The target is a bacterial HNH nuclease domain-containing protein.

Target sequence: MDRTQQIVDGLVATGNWGDRDARLGVRANFHCEYCGRDLLASVDDYKAWQKDHIIPEAAGGTDGEENMAIACSICNFRAKHKWDPRSVCGENASRDALIQAVRNYVANQRTGMLEDVIRFRKIVYAG

Starting minibinder sequence: NAFDDDGDDFWRAVRRSVAEPLLRLLRRARDEARRAGRNPRVVAEVDRVLAGGNYSEDDLERLLLELA

In silico complex, binder last:
């Protein structure tokens, strides 16, 4: 039995994982495909585990595994939040190209959120 | 594959690439603090990070907030 199937079978046997979720996890090496954080590094990281439609469902994205990415909750809900990567790489982009577009997008969105926090802290703590 | 040493290098590169905008902000904040003589201990920690030292994303955010 190869290592991939051993991991899938083991995770499913815990009662905590469906077969599809375990396979998607192995494909992503249990990392957020958008920011690269290890989703098994802590309880908080594990609880942040999400499946994201790379092309949003509202924009016609399928539920097929090729259109799913494993992502942390920040990347999924806060940074990407239904953004369609075809807006920058076109309707016929490969999965790898779509993922890279999302990576670039979330990098800027996450930095922007931190700049917001800095701005809010200056207001709150101005005296 | 993703479960060996090569896999670690792949995800490290992804994390570094995604952190690049934040690292640029951190460099600018560090340069300003150094010129102003402010927060020398934090400046030194940022110097280590920018020279390729280990960091978490939380570390980068904390350092930027301390310099801002």
């Amino acid at each position: 039995m190869d290592r991939t199937q051993q991991i899938v079978d083991g995770l499913v046997a815990t009662g905590n994982w469906g077969d599809r979720d375990a396979r998607l996890g192995v494909r992503a090496n249990f990392h957020c495909e958008y920011c690269g954080r290890d989703l098994l590094a802590s309880v908080d990281d594990y609880k942040a585990w999400q499946k994201d439609h790379i092309i949003p469902e509202a924009a016609g994205g399928t539920d097929g595994e090729e259109n799913m990415a494993i992502a942390c909750s920040i990347c999924n809900f806060r940074a990407k939040h239904k953004w369609d990567p075809r807006s920058v790489c076109g309707e016929n982009a490969s999965r790898d190209a779509l993922i890279q577009a999302v990576r670039n997008y979330v990098a800027n969105q996450r930095t922007g959120m931190l700049e917001d926090v800095i701005r809010f802290r200056k207001i709150v703590y101005a005296g | 594959n993703a479960f060996d040493d090569d896999g670690d290098d792949f995800w490290r590169a992804v994390r570094r690439s995604v952190a690049e905008p934040l690292l640029r902000l951190l460099r600018r904040a560090r340069d300003e603090a150094r010129r102003a003589g402010r927060n020398p201990r934090v400046v030194a920690e940022v110097d280590r990070v920018l020279a390729g030292g280990n960091y978490s994303e939380d570390d980068l955010e904390r350092l930027l907030l301390e310099l801002a």

All the structures and binding outcomes that follow come from computation, and none has been measured.

The first trial is V18->L/E61->L. V18, in the binder's first helix, rests against target C35, R103 and A107, while E61, in the third helix, lies on target L114. Predicted affinity decreases sharply. The variant cannot be placed on the target with confidence. Leucine may be too long for the space that valine fills, but the removal of a charge at binder position 61 could matter too.

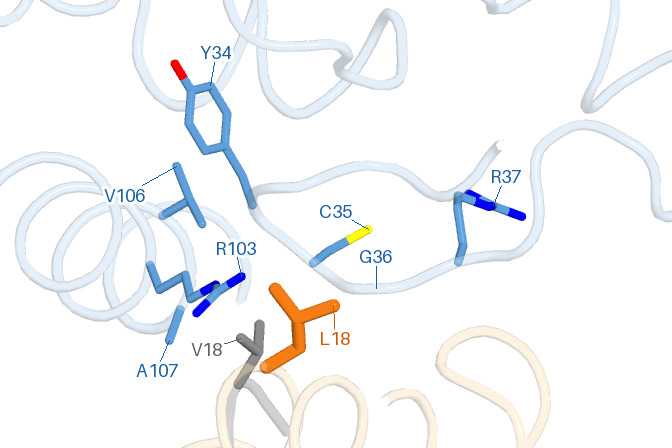
V18->L, laid onto the earlier design's pose near target C35, R103 and A107, with the old side chain gray, the new one orange and target residues blue. The close-ups each come from a single predicted structure, whose polar contacts are dashed; the text goes by what most predictions agree on, which may be fewer bonds.

Next, again from the starting design, comes E66->K, a charge reversal at a third-helix residue that makes no lasting contact with the target. Predicted affinity is essentially unchanged. The lysine finds no partner either, which probably explains why its charge matters so little. Binder P21 loses its contact with target T111, at no evident cost, and we keep the starting design.

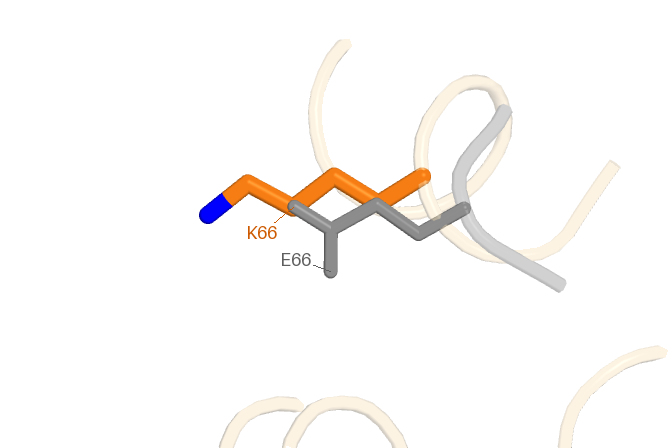
E66->K, with no target residue near enough to draw.

Trial 3 is W11->Y/E57->M. W11, in the first helix, spreads across target A28, N29, H31, E33 and G36, and E57, in the third, forms a salt bridge with target R110. The pair is expected to reduce affinity. No reliable pose emerges. Tyrosine offers a smaller ring than tryptophan and methionine cannot form a salt bridge, so either mutation could be responsible.

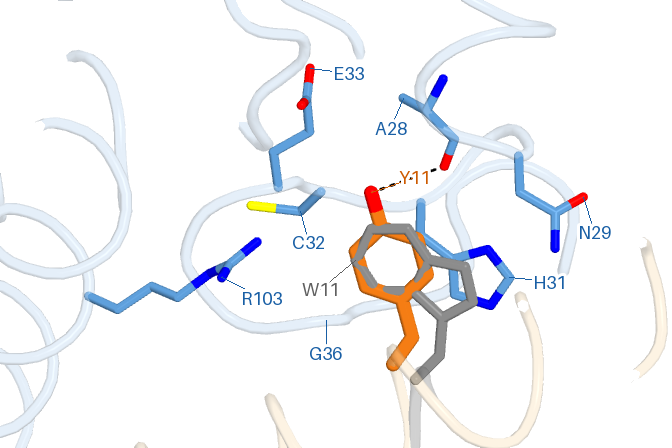
W11->Y beside target A28, N29, H31, E33 and G36.

In trial 4 we have F3->L/E57->T. F3 sits in the binder's opening loop, against target I7, V26, N29 and F30, and E57 again starts out paired with target R110. Predicted affinity decreases. L3 only grazes target R27, T57 hardly reaches R110, and binder L22 comes away from target L114. Contacts thin out in several places at once, so this trial alone cannot tell us which loss matters.

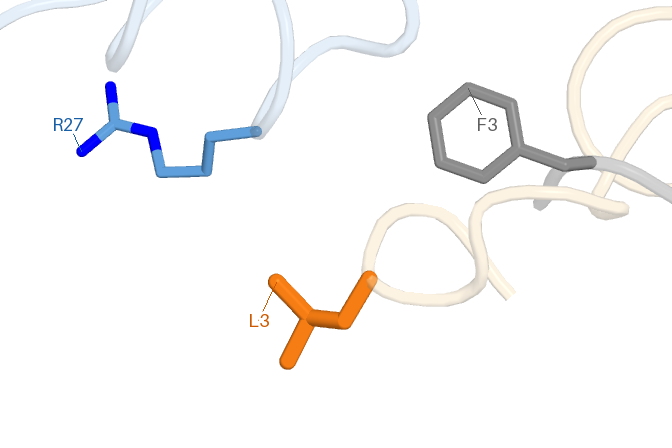
F3->L near target R27, with the old binder laid onto the new pose.

Trial 5 makes a single mutation, L22->F, at a first-helix residue that leans on target L114. This is expected to reduce affinity, and the modelled pose becomes uncertain. Both side chains are hydrophobic, so the likely problem is shape: a rigid, flat ring may not fit where a branched leucine does.

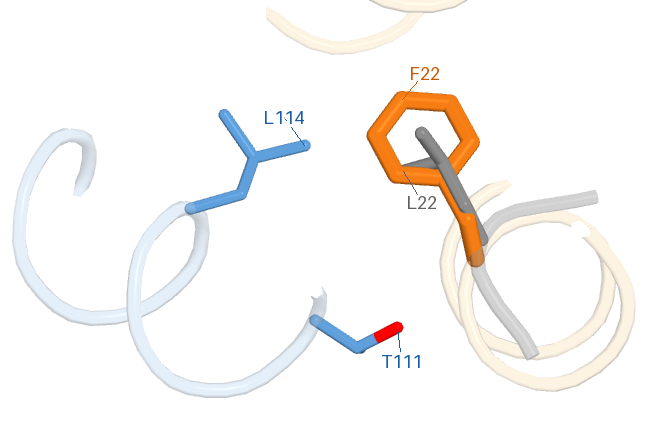
L22->F next to target T111 and L114.

Trial 6 combines V14->I/E57->V/L64->K. V14, in the first helix, touches target R103, E57 has its salt bridge to target R110, and L64, in the third helix, meets target L114 and I118. Predicted affinity decreases, and there is no dependable pose to inspect. A charged lysine beside two hydrophobic target residues is a plausible cause, though it is not separated from the other mutations.

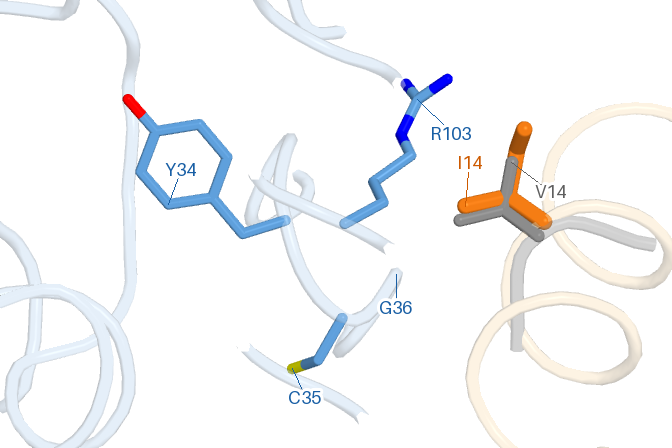
V14->I among target Y34, C35, G36 and R103.

Then comes R15->L/L64->N/A68->L. R15, in the first helix, lies against target G36 and hydrogen-bonds to its backbone. L64 covers target L114 and I118, and A68, the binder's last residue, also touches I118. The result is a large decrease in predicted affinity, with no trustworthy placement of the binder. Leucine's side chain cannot make the hydrogen bond, asparagine is a polar partner for a greasy patch, and the bulkier final residue may crowd it. Any of these could contribute.

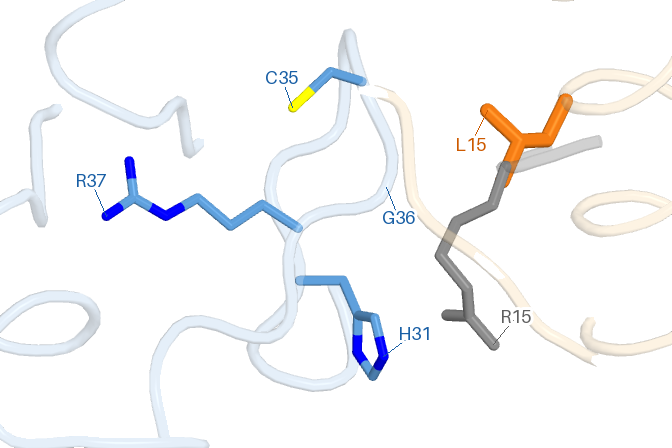
R15->L near target H31, C35, G36 and R37.

Trial 8 is F3->E alone, at the loop phenylalanine that contacts target I7, V26, N29 and F30. Predicted affinity stays about the same. The glutamate makes no stable contact, so the ring's packing appears dispensable, however extensive it looks. That suggests the decrease in trial 4 owes more to E57->T, although that mutation is not tested alone.

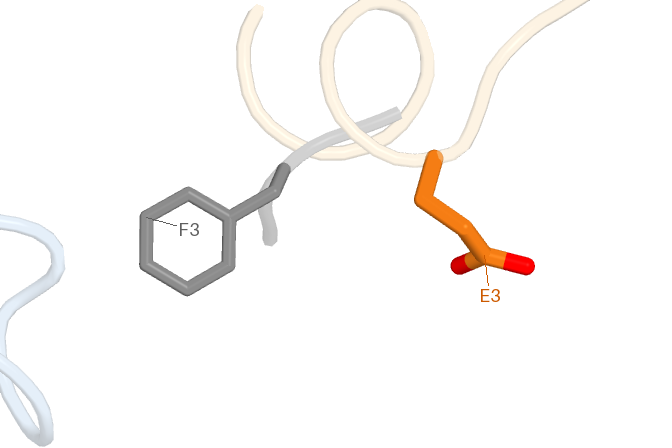
F3->E, with the old binder laid onto the new pose and no target residue within drawing range.

Trial 9 pairs W11->H/E57->Y, replacing the tryptophan that spans the target loop around H31 and the glutamate that pairs with target R110. These mutations are expected to reduce affinity greatly. The pose is again unresolved. Histidine is smaller and more polar than tryptophan and may cover that loop poorly, but we cannot separate its effect from the tyrosine's.

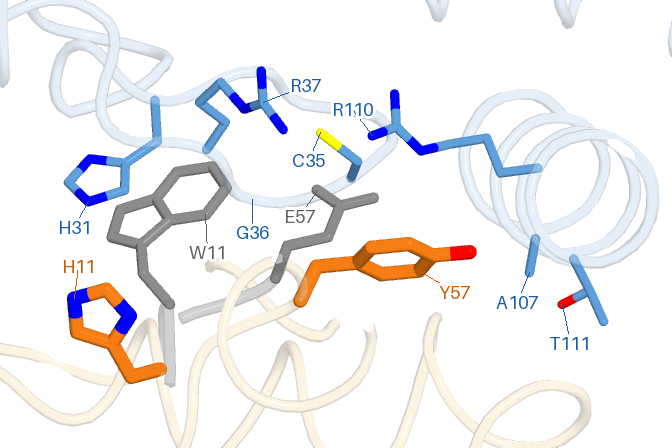
W11->H/E57->Y with target H31, C35, G36, R37, A107, R110 and T111.

With F3->Y, trial 10 adds a hydroxyl to the ring that sits on target I7, V26, N29 and F30. There is no appreciable change in predicted affinity. Like the glutamate, the tyrosine has no persistent target contact, which supports the idea that this loop position contributes little. The starting design remains the best design so far.

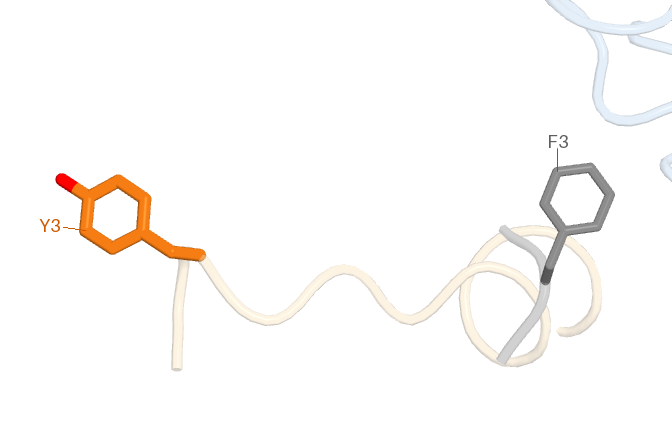
F3->Y, with the old binder laid onto the new pose and no target residue close enough to show.

Trial 11 is S17->Q/E57->F. S17, in the first helix, has no regular contact with the target, while E57 holds the salt bridge to target R110. Predicted affinity increases, and this becomes the best design so far. Q17 hydrogen-bonds to target Q100 and N104 and lies along R103. F57 rests on target C35 and R110, and binder V14 gains contact with target G36.

Glutamine's longer side chain seems to reach polar partners that serine cannot, and an aromatic ring can sit favorably against an arginine. The credit cannot be divided between them, but the E57 salt bridge is evidently not essential, so its loss is at most a partial explanation for the earlier decreases.

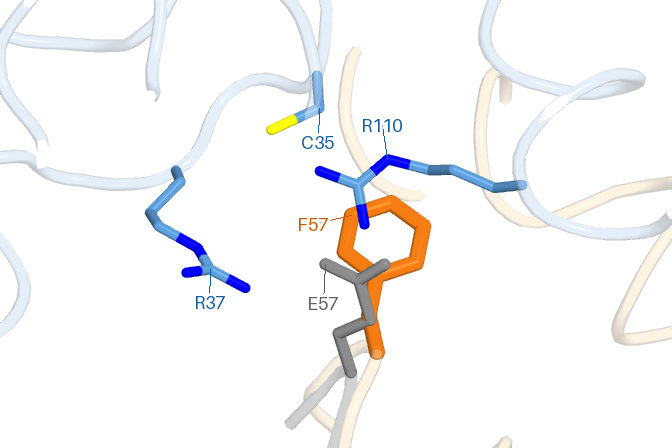
E57->F beside target C35, R37 and R110.

On that new background, trial 12 makes L64->M. Here the leucine touches only target L114. The mutation is expected to enhance affinity, and we carry it forward. M64 contacts both L114 and I118, probably because a longer, flexible side chain can settle across the patch while staying hydrophobic. Binder A2 loses its packing against target N29, and F3 its contact with target I7, another sign that the opening loop matters little.

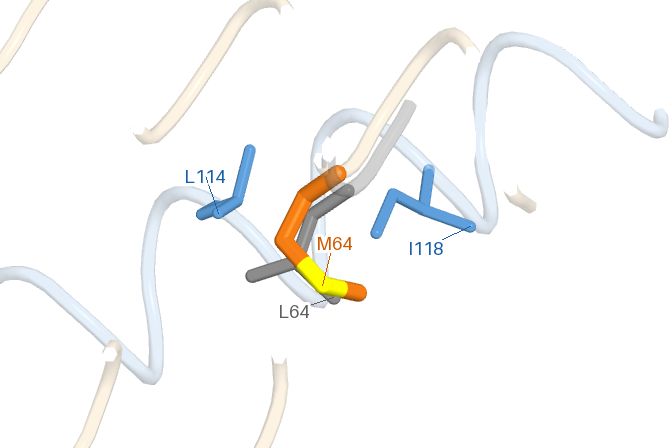
L64->M against target L114 and I118.

Trial 13 is R15->Q, at the arginine that lies on target G36 and hydrogen-bonds to its backbone. Predicted affinity holds level, so the best design so far keeps its arginine. Glutamine reproduces both the hydrogen bond and the packing. The positive charge therefore seems unnecessary, and a long polar side chain appears to be enough.

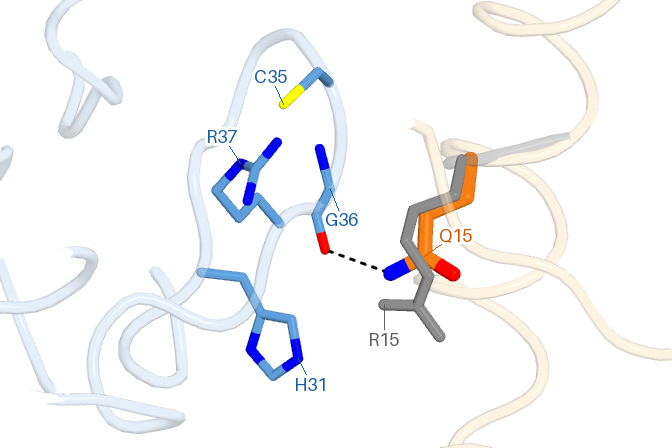
R15->Q alongside target H31, C35, G36 and R37.

Trial 14 introduces W11->N/P21->N. W11 still covers the target loop around H31, and P21, in the first helix, sits against target A107 and T111. Predicted affinity decreases steeply, and the binder has no well-defined position on the target. Both mutations trade a largely nonpolar ring for a small amide, so lost packing at either site is a reasonable inference.

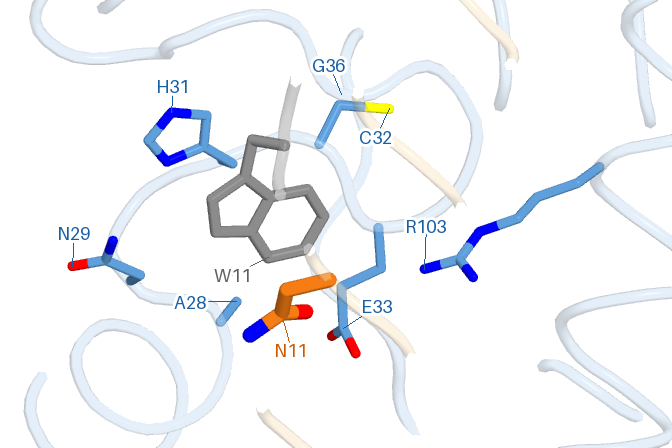
W11->N, laid onto the earlier design's pose near target A28, N29, H31, E33 and G36.

Trial 15 brings V18->T/L25->V/R62->P. V18 contacts target C35, R103 and A107. L25, farther along the first helix, touches target T111 and E115, and R62, in the third helix, has no consistent target partner. Together they are expected to enhance affinity, and all three are carried forward.

T18 hydrogen-bonds to the backbone of target C35 while still packing against C35 and R103. V25 only brushes T111 and E115, and P62 stays off the target. Binder P21 gains target N108, and F57 leaves target C35 and picks up T111 and L114. Threonine keeps valine's size while adding a hydroxyl, which is an attractive explanation. However, the shorter valine or the proline, which often distorts helices, may also help the binder reseat itself.

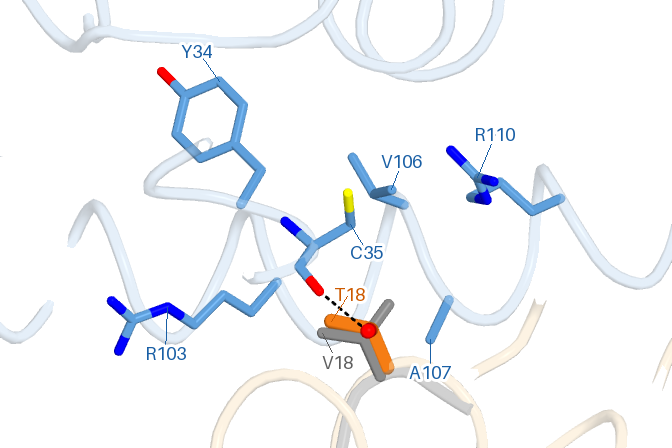
V18->T among target Y34, C35, R103, A107 and R110.

Trial 16 is W11->V/N39->K. W11 contacts target A28, N29, H31, E33 and G36, whereas N39, in a binder loop, has no settled contact. Predicted affinity decreases. V11 retains only H31, and K39 does not engage the target. Binder V14 loses target G36, R15 loses its hydrogen bond to that glycine, and T18 loses target R103. The tryptophan is the likelier cause, since its broad ring may anchor this whole stretch of helix.

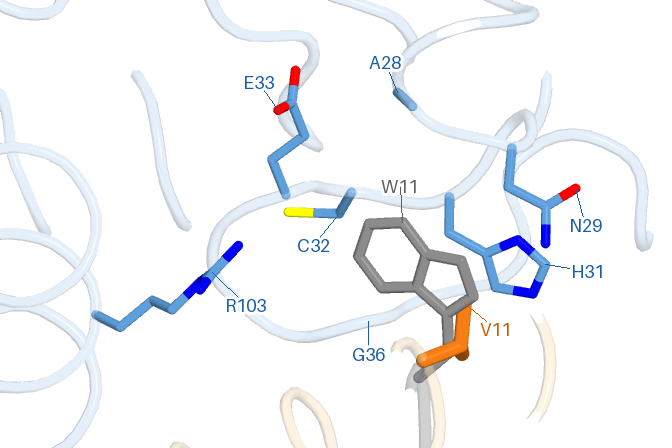
W11->V facing target A28, N29, H31, E33 and G36.

Trial 17 is T18->K/L22->Y. T18 hydrogen-bonds to the backbone of target C35 and rests on C35 and R103. L22 touches target L114, and its backbone hydrogen-bonds to target T111. The combination is expected to reduce affinity substantially, and it yields no credible pose. Both replacements are larger, echoing the leucine at binder position 18 and the phenylalanine at 22, so crowding is a plausible reason. Lysine also brings positive charge near target R103.

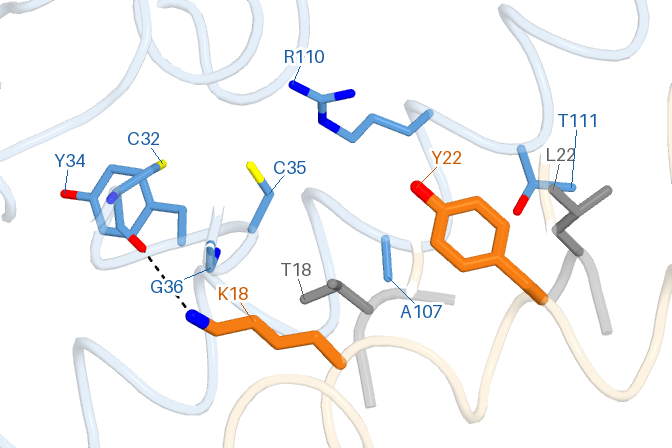
T18->K/L22->Y near target C35, G36, A107, R110 and T111.

The best design overall is the one from trial 15, carrying S17->Q/V18->T/L25->V/E57->F/R62->P/L64->M. Its predicted affinity is far higher than that of the starting design, and its interface is modelled with confidence.

Final sequence: NAFDDDGDDFWRAVRRQTAEPLLRVLRRARDEARRAGRNPRVVAEVDRVLAGGNYSFDDLEPLMLELA

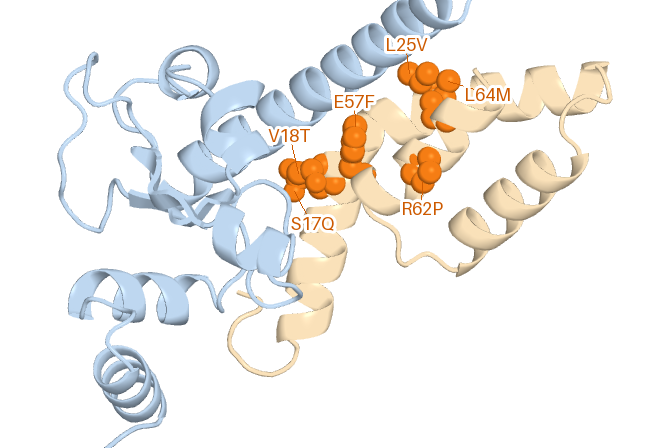
The whole final complex, with the target pale blue, the binder pale orange and side chains that differ from the start as orange spheres.

So what does this target want? Along the binder's first helix, the predictions favor a broad tryptophan at 11 over the target loop around H31, with V14 and a long hydrogen-bonding side chain at 15, arginine or glutamine, against target G36. They favor glutamine at 17, reaching target Q100 and N104, and a compact threonine at 18, bonding to the backbone of target C35. Binder P21 and L22 continue the packing along the target helix from A107 to L114.

On the binder's third helix, the predictions favor phenylalanine at 57 against target R110, T111 and L114, and methionine at 64 across target L114 and I118. Binder E61, L65 and A68 surround that hydrophobic patch, and binder D58 forms salt bridges with target R37 and R110. Binder positions 3 and 66 appear tolerant.

The predictions argue against smaller residues at binder position 11, bulkier ones at 18 or 22, and polar or charged ones at 64. Of these warnings, only phenylalanine at 22 is tested alone, and the rest are inferred from mutations made in combination.